Interviewer: The starting design is an antibody Fv against nitrogen regulatory protein P-II from Alphaproteobacteria.

Target: MQTHPKKRIEIVVEYPALRRLLDRLDRSQVTGYTVIPALAGRGHDGPWSSEGLAGDAGRMMMVICITDPARLDPVLEEVYAVVARHIGIVTISDVQVIRSDHF

Starting design: VH: QVQLQQSGGGLVQPGGSMKIFCAASGFPKMPSALDWVRQSPEKGLEWVAEIFSHGFLYETYYAESVKGRFTITRDDSKSRMSLQMNSLRAEDTGIYYCSGYSGRTVYWGQGTTVTVSS VL: DIQLTQTPLSLPVSLGDQASISCRSSQSLAVYKNVNFLHWYLQKPGQSPKLLIYKASNRASGVPDRFSGSGSGTDFTLKISSVEAEDLGVYFCSQDLDFETFGGGTKLEIK

This is the structural model for those sequences.
Amino acid sequence: MQTHPKKRIEIVVEYPALRRLLDRLDRSQVTGYTVIPALAGRGHDGPWSSEGLAGDAGRMMMVICITDPARLDPVLEEVYAVVARHIGIVTISDVQVIRSDHF
Amino acid sequence: QVQLQQSGGGLVQPGGSMKIFCAASGFPKMPSALDWVRQSPEKGLEWVAEIFSHGFLYETYYAESVKGRFTITRDDSKSRMSLQMNSLRAEDTGIYYCSGYSGRTVYWGQGTTVTVSS
Amino acid sequence: DIQLTQTPLSLPVSLGDQASISCRSSQSLAVYKNVNFLHWYLQKPGQSPKLLIYKASNRASGVPDRFSGSGSGTDFTLKISSVEAEDLGVYFCSQDLDFETFGGGTKLEIK
């Protein structure tokens, strides 16, 4: 089984920023992302929970994007333009991925 | 070819209403965000409104000067966006452009003139 | 809102001259690794704006090398090394770090 090195970008951001974040990712031409609603957590602004309705400003969302290492900086330019003006955090990890359509 | 084609517009009295339209063609996928920007001699280019795609419940944003009076909508199945403008004022007079991205490229419609005058 | 101030409002030139247009932002447009979310458009008479320069210094597709952008933070410049007749029109800076705003425009016109 071949594996390939990639960068995994995890963005946890307040719900009001989500749509703008995803628009910026689309503009950066990433191949895909996954959006995961967060149940609850604790940050600098205190505890929060997803028990609010859709559109609740206290609700947090996680976005996961995997990209080639060479694409990392262009993608982060767009991500950070949004996240820097909102409640959120961006983490980056090195990962290995399996490609079933390699050949 | 990717393009945005606008329609509607014209003359309307203060306090009146008007709806303008923007039709997309050639986009591989409809833009995640679509915008209206207007232009007048007095204020130049001014962002007016933005609407996001279906997957985000068509969330909308408005410039403070139009909030409560204008309503942006989109129908991606018809490749179309519209702006309903109510309680029109002389200061709303201008050329209205729609815009949207396909990848890194921004596309603008040809412009639609709205004139608010007694 | 992030305000953009352009100077000059009108820039008369002769063909072949160098032209220089300034845009100043009310707050820094630089983020991650000093990438600046400042863009330049040209609007020719009777047309919609067309993107020339994105992220301060990158030419859009099909834009000739006589156009160059520079600057960072709050101060930005568009230069045209040798003005041609097709370059006449109104130049706008814009930012999209936050809700999009535009500069007031600079009309490039023949003396």

How does it sit?

Designer: The structures are computed, and every effect on binding is a prediction from a model's assessment of the interface, not a measurement. Binder residues carry HC or LC for heavy or light chain, and unmarked residues are the target's. Numbering is sequential along each chain.

The Fv spans two helical stretches. On the first, HC Phe52 lies against Arg19, Arg20 and Asp23, while HC Glu59, HC Glu50 and LC Asp96 form salt bridges with Arg19, Arg20 and Arg27, respectively. On the second, LC Tyr32 hydrogen-bonds to Asp73, LC Lys33 and LC Lys55 meet the acidic patch of Asp73, Glu77 and Glu78, and LC Asp98 pairs with Arg85.

Interviewer: What does HC Ser32→Glu + HC Tyr101→Lys do?

Designer: Predicted affinity decreases sharply. Originally, HC Ser32 rests against Asp23 and HC Tyr101 against Arg27. The mutant has no reliable pose, but each mutation would bring like charges together, so repulsion is a plausible cause.

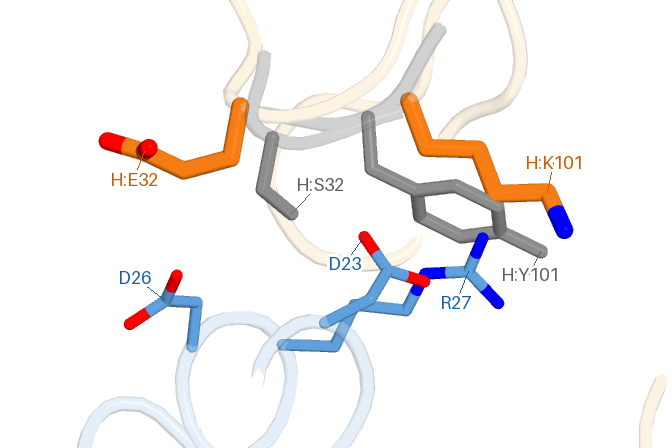
HC Ser32→Glu + HC Tyr101→Lys near Asp23, Asp26 and Arg27, with old side chains gray, new ones orange and target residues blue. Dashes in these pictures mark polar contacts in a single prediction; a bond that most other predictions lack is treated as absent in the text.

Interviewer: And HC Glu59→Asn + LC Val35→Ile + LC Lys55→Leu + LC Leu97→Thr?

Designer: That is computed to be strongly unfavorable, with no dependable placement. It removes the charges that pair HC Glu59 with Arg19 and LC Lys55 with Glu77 and Glu78. Those losses may matter, though so may shortening LC Leu97 beside Ala81 and Arg85.

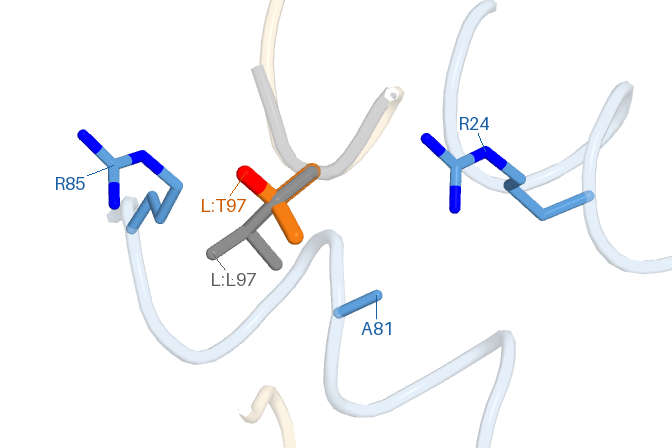
LC Leu97→Thr laid onto the earlier pose, with Arg24, Ala81 and Arg85.

Interviewer: How about HC Ala33→Gln + HC Leu57→Arg + HC Arg104→Lys?

Designer: There is a large decrease in predicted affinity. The original residues only graze the target, and the mutant cannot be placed with confidence, so contacts explain little. An arginine at HC 57 might be repelled by nearby Arg19.

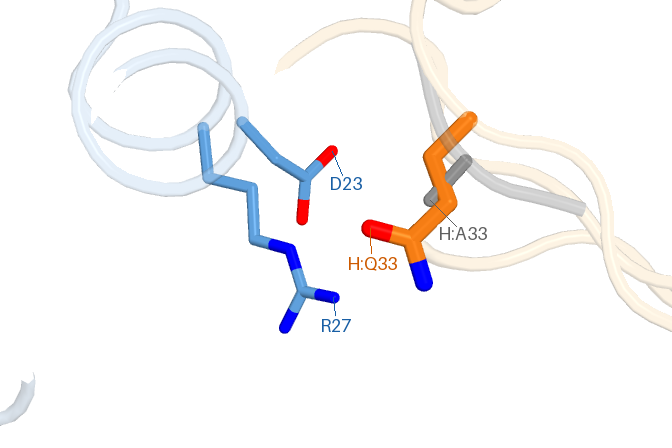
HC Ala33→Gln with Asp23 and Arg27.

Interviewer: What happens with HC Leu57→Phe + LC Tyr32→Phe + LC Phe37→Gly?

Designer: Predicted affinity falls steeply, and the pose becomes uncertain. Phenylalanine lacks the hydroxyl that LC Tyr32 can offer Asp73, and glycine removes the ring that LC Phe37 lays against Glu77, Glu78 and Ala81. Either loss could contribute.

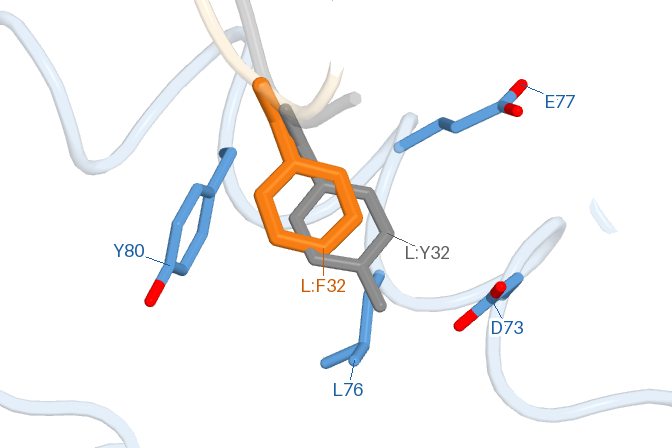
LC Tyr32→Phe with Asp73, Leu76, Glu77 and Tyr80.

Interviewer: And HC Ser32→Arg + HC Tyr101→His?

Designer: The pair is computed to be favorable, and this mutant becomes the working design. Where serine simply meets Asp23, HC Arg32 also reaches Leu22, forms a salt bridge with Asp26 and hydrogen-bonds to Tyr33. HC His101 stays against Arg27 and adds a hydrogen bond to it. Nearby, HC Leu57 takes over from HC Phe56 at Arg19. A long, positive side chain seems suited to the acidic spot, although the two mutations share the credit.

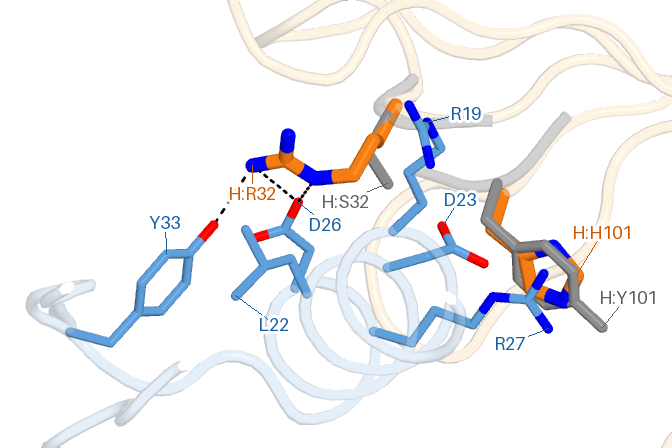
HC Ser32→Arg + HC Tyr101→His with Leu22, Asp23, Asp26, Arg27 and Tyr33.

Interviewer: From there, what about HC Glu59→Tyr + HC Arg104→Tyr + LC Phe37→Ala?

Designer: Predicted affinity decreases greatly, and no trustworthy pose emerges. Tyrosine cannot reproduce the salt bridge from HC Glu59 to Arg19, and alanine probably leaves a gap where LC Phe37 meets Glu78 and Ala81.

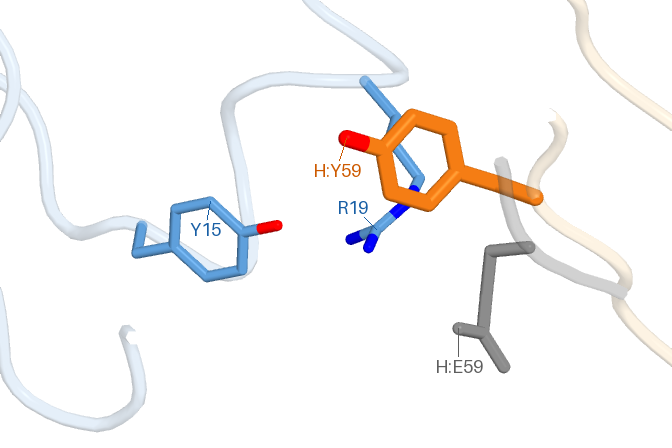
HC Glu59→Tyr laid onto the earlier pose, with Tyr15 and Arg19.

Interviewer: How does HC Gly55→Leu + HC Arg104→Pro fare?

Designer: Predicted affinity is essentially unchanged, so the working design stays. HC Pro104 settles against Gln29, which the arginine only brushes, while HC Leu55 finds no lasting partner. HC Leu57 loses its packing with Leu18, Arg19 and Leu22, perhaps offsetting the new contact.

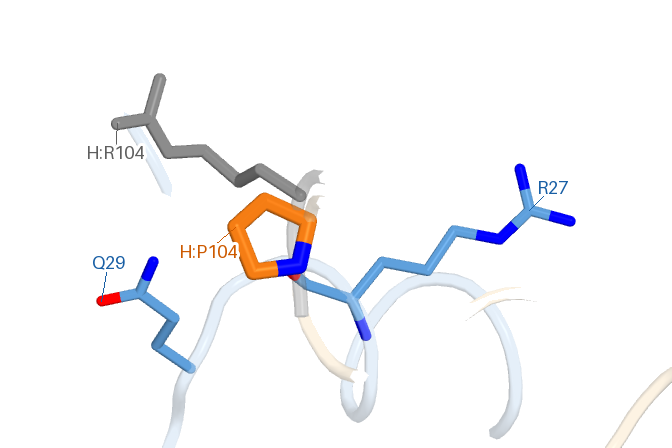
HC Arg104→Pro with Arg27 and Gln29.

Interviewer: And HC His54→Glu + HC Arg104→Pro + LC Glu100→Tyr?

Designer: Predicted affinity increases, and all three mutations are carried forward. LC Tyr100 hydrogen-bonds to Arg27, where the glutamate has no stable contact. HC Pro104 again meets Gln29, and HC 54 remains unengaged. Elsewhere, LC Asp96 gains a salt bridge with Arg24, and LC Phe37 leaves Glu78. Since the proline also appears in the previous, neutral mutant, the tyrosine is an appealing explanation, but its effect is not isolated.

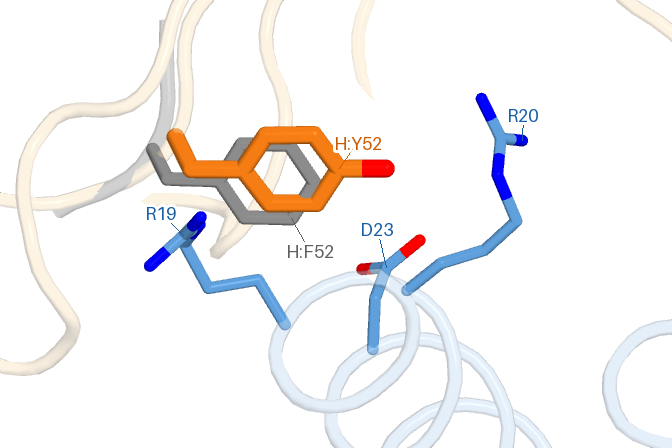
HC Phe52→Tyr with Arg19, Arg20 and Asp23.

Interviewer: What about HC Phe52→Tyr + LC Asp98→Val, which comes just before those three mutations and is made without them?

Designer: Against that earlier working design, it is computed to be highly unfavorable and is not kept. Its placement is unreliable. Valine cannot replace the salt bridge from LC Asp98 to Arg85, and an added hydroxyl may crowd the ring at HC 52 against Arg19, Arg20 and Asp23. The working design therefore goes on with HC Glu54, HC Pro104 and LC Tyr100.

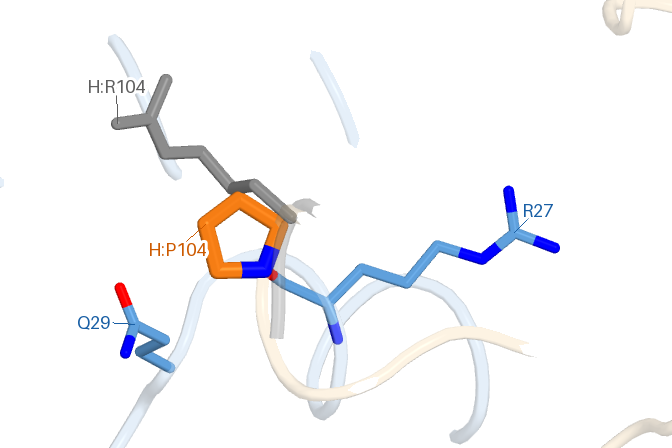
HC Arg104→Pro beside Arg27 and Gln29.

Interviewer: What comes of HC Phe52→Ile + LC Val31→Asn + LC Tyr100→Trp?

Designer: Predicted affinity drops sharply, leaving no convincing pose. Branched isoleucine may fit against Arg19 and Arg20 less well than a flat ring, and tryptophan may be unable to reproduce the hydrogen bond from LC Tyr100 to Arg27. LC Val31 only skims Ala81 and Ala84 beforehand.

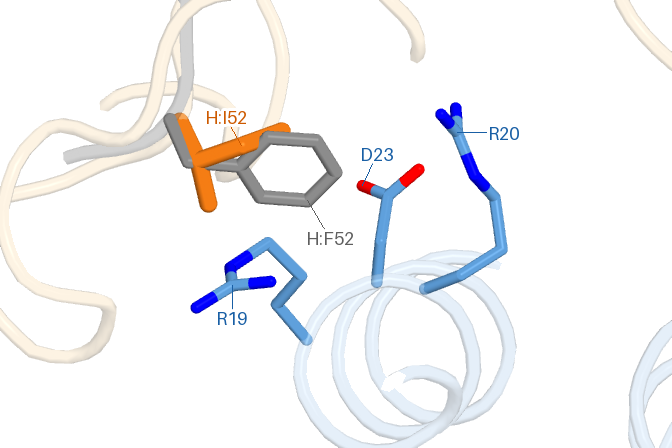
HC Phe52→Ile laid onto the earlier pose, with Arg19, Arg20 and Asp23.

Interviewer: And HC Ser53→Asp + HC Gly55→Leu + HC Leu57→Asp + HC Ser102→Glu?

Designer: This set is computed to be favorable and joins the working design. HC Asp57 gives up the leucine's contacts with Leu18, Arg19 and Leu22, and HC Phe56 moves onto that patch. HC Leu55 lightly touches Leu22, while HC Arg32 leaves Leu22 and HC Phe52 leaves Asp23. None of the new acids has a steady partner, so contacts do not fully explain the gain. Their negative charge may complement this arginine-rich helix from a distance.

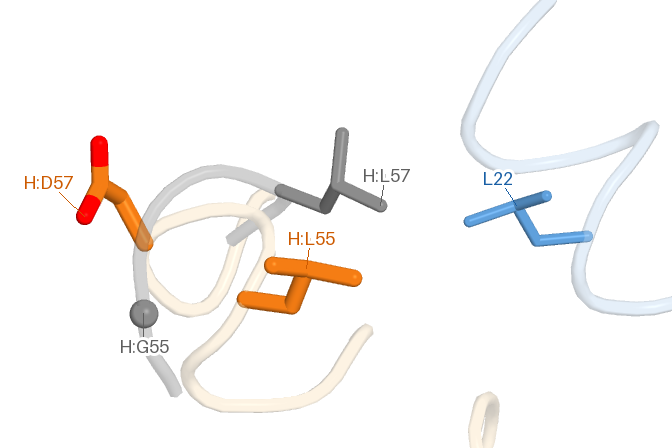
HC Leu57→Asp + HC Gly55→Leu near Leu22, with the old binder laid onto the new pose.

Interviewer: What does HC Glu50→Trp + HC Gly103→Asn + LC Tyr32→Asn do?

Designer: It greatly decreases predicted affinity, and the arrangement is unresolved. Bulky, neutral tryptophan replaces the acid paired with Arg20, while asparagine at LC 32 removes the ring lying along Asp73, Leu76 and Glu77. Both look costly. HC Gly103 has only glancing contacts, and its part is unclear.

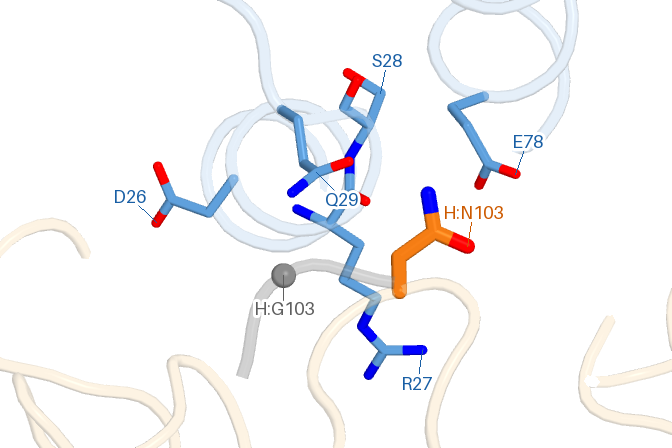
HC Gly103→Asn laid onto the earlier pose, with Asp26, Arg27 and Gln29.

Interviewer: How about HC Arg32→Ser + HC His101→Arg + HC Pro104→Arg?

Designer: The combination is computed to be very unfavorable. HC Ser32 hydrogen-bonds to Asp23 and Asp26, but the salt bridge and the bond to Tyr33 disappear. HC Arg101 puts positive charge beside Arg27 in place of a hydrogen bond, and HC Arg104 loses the contact with Gln29. HC Glu50 also ends up near Asp23, and framework residue HC Tyr61 lets go of Arg19. Poorer charge matching is a likely contributor.

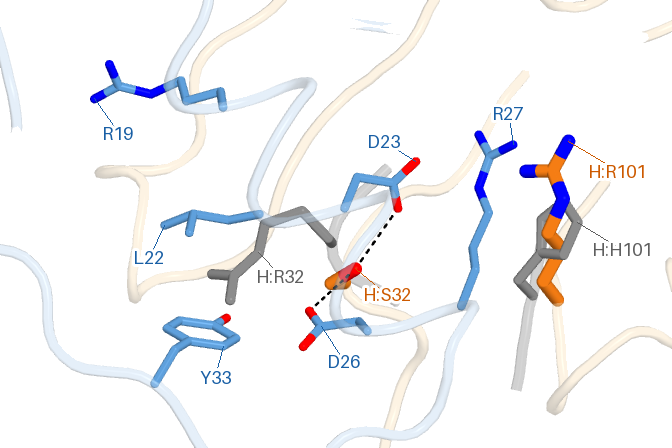
HC Arg32→Ser + HC His101→Arg with Asp23, Asp26, Arg27 and Tyr33.

Interviewer: And HC Phe52→Leu + HC Leu55→Asn + HC His101→Asn + LC Asp98→Asn?

Designer: Predicted affinity decreases steeply, with no credible pose to inspect. The mutant lacks the ring against Arg19 and Arg20, the histidine bonded to Arg27 and the charge paired with Arg85. Asparagine resembles aspartate in shape but cannot form a salt bridge, which may be part of the cost.

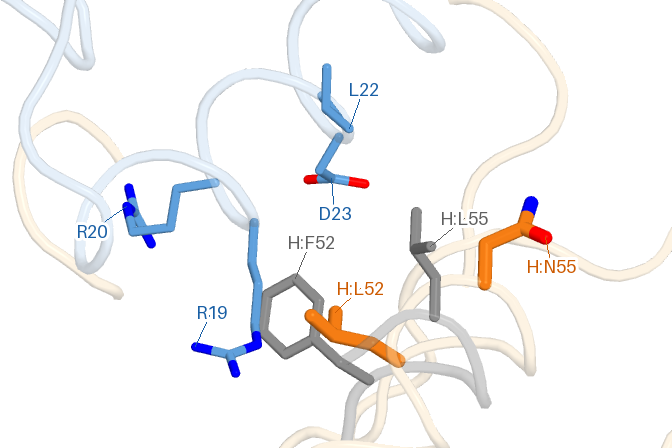
HC Phe52→Leu + HC Leu55→Asn with Arg19, Arg20, Leu22 and Asp23.

Interviewer: What happens with HC Gly103→Trp + LC Val31→Leu?

Designer: A large decrease in affinity is predicted, which the contacts do not explain. HC Trp103 lies against Arg27 and Gln29, which glycine hardly reaches, and LC Leu31 keeps Tyr80 while adding Ala81, though HC Pro104 loses Gln29. Perhaps the loop needs glycine's backbone freedom.

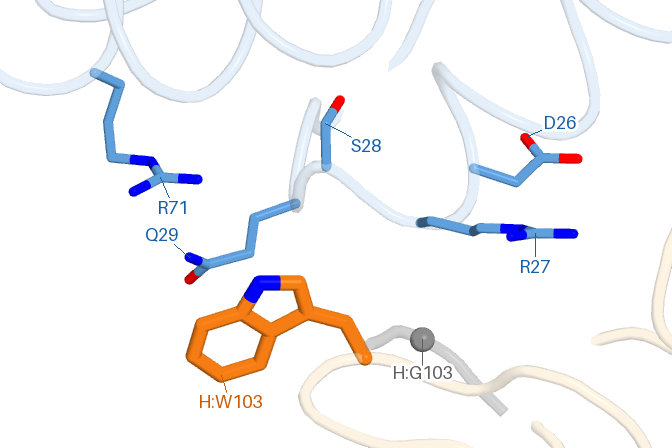
HC Gly103→Trp with Asp26, Arg27, Gln29 and Arg71.

Interviewer: And HC Arg32→Ser + HC Glu54→His + HC His101→Tyr + LC Phe37→Trp?

Designer: That is computed to be unfavorable. The HC mutations restore starting residues: the salt bridge to Asp26 becomes a hydrogen bond, and the bonds from HC 32 to Tyr33 and HC 101 to Arg27 vanish. HC Tyr61 also loses Arg19. LC Trp37 keeps Ala81 and trades Arg24 for Glu77 and Glu78, apparently without making up the difference.

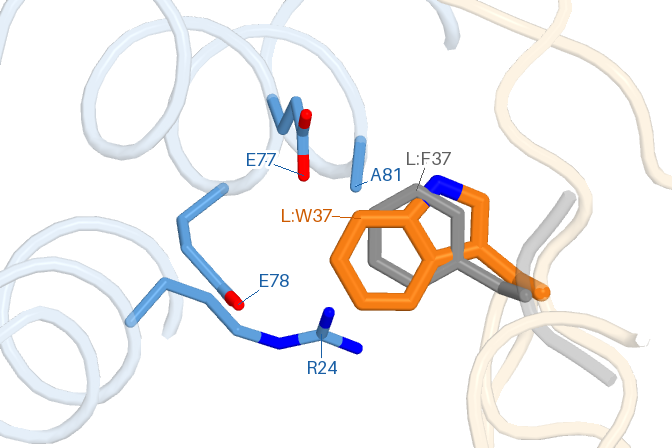
LC Phe37→Trp with Arg24, Glu77, Glu78 and Ala81.

Interviewer: How does HC Phe52→Gly + LC Asp96→Ser + LC Phe99→Leu fare?

Designer: Predicted affinity falls far below that of the working design, and the pose is uncertain. Glycine strips away the ring on Arg19 and Arg20, and serine cannot keep the salt bridges to Arg24 and Arg27. These probably matter more than the faint contact between LC Phe99 and Arg20.

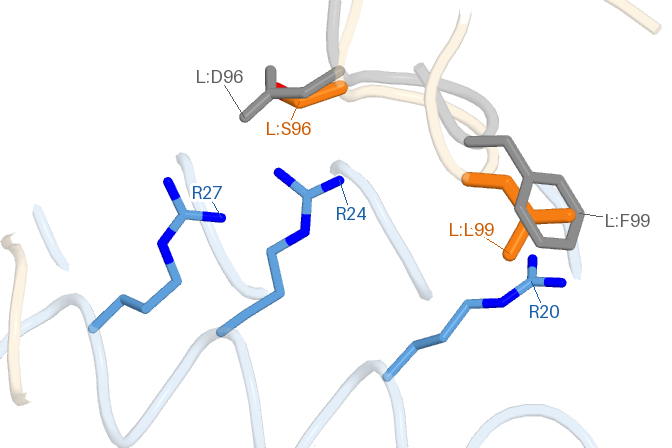
LC Asp96→Ser + LC Phe99→Leu with Arg20, Arg24 and Arg27.

Interviewer: And HC Glu50→Asp + HC Phe52→Gln + LC Tyr32→His + LC Lys55→Tyr?

Designer: The mutant is computed to be strongly unfavorable and has no reliable placement. Aspartate keeps the charge but may fall short of Arg20, and tyrosine removes the positive partner of Glu77 and Glu78. Packing at HC 52 and LC 32 probably changes too, so no single cause stands out.

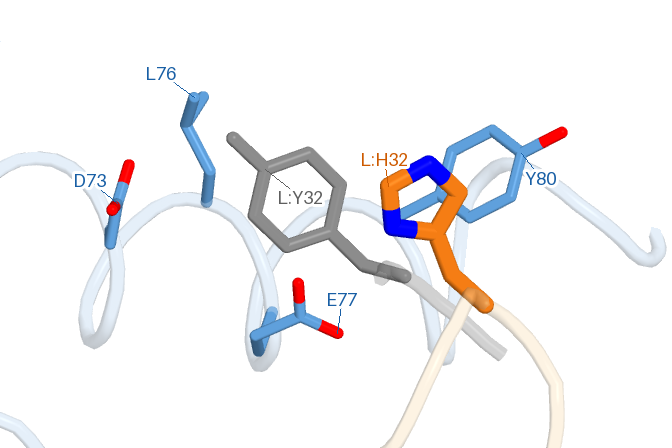
LC Tyr32→His with Asp73, Leu76, Glu77 and Tyr80.

Interviewer: Which design is best overall?

Designer: The one carrying HC Ser32→Arg + HC Ser53→Asp + HC His54→Glu + HC Gly55→Leu + HC Leu57→Asp + HC Tyr101→His + HC Ser102→Glu + HC Arg104→Pro + LC Glu100→Tyr. Its predicted affinity is far higher than the starting design's, though confidence in its modelled interface is moderate.

Final design: VH: QVQLQQSGGGLVQPGGSMKIFCAASGFPKMPRALDWVRQSPEKGLEWVAEIFDELFDYETYYAESVKGRFTITRDDSKSRMSLQMNSLRAEDTGIYYCSGHEGPTVYWGQGTTVTVSS VL: DIQLTQTPLSLPVSLGDQASISCRSSQSLAVYKNVNFLHWYLQKPGQSPKLLIYKASNRASGVPDRFSGSGSGTDFTLKISSVEAEDLGVYFCSQDLDFYTFGGGTKLEIK

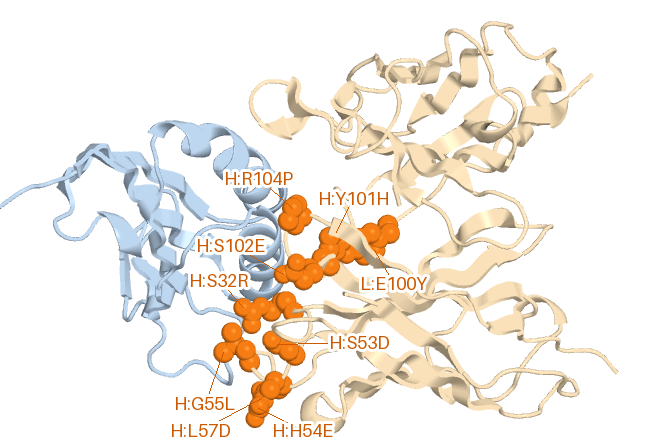
The final complex, with the target pale blue, the binder pale orange and side chains that differ from the start as orange spheres.

Interviewer: What does this target want from a binder?

Designer: The predictions favor matching charge patch by patch. The target's arginines take acids: HC Glu50 for Arg20, LC Asp96 for Arg24 and Arg27, and LC Asp98 for Arg85. Its acids take long, positive side chains: HC Arg32 for Asp26, LC Lys33 for Asp73, and LC Lys55 for Glu77 and Glu78.

They also favor aromatic rings along the helices, with HC Phe52 on Arg19 and Arg20, HC Phe56 on Leu18, Arg19 and Leu22, LC Tyr32 by Asp73, and LC Phe37 by Ala81. Polar rings supply hydrogen bonds, from HC His101 and LC Tyr100 to Arg27 and from HC Tyr61 to Arg19.

They disfavor mutants that put an acid at HC 32, lysine or arginine at HC 101, or a larger residue at HC 103, along with those that remove salt bridges or replace HC Phe52, LC Tyr32 or LC Phe37. Because every mutant combines mutations, each of these positional preferences is an inference.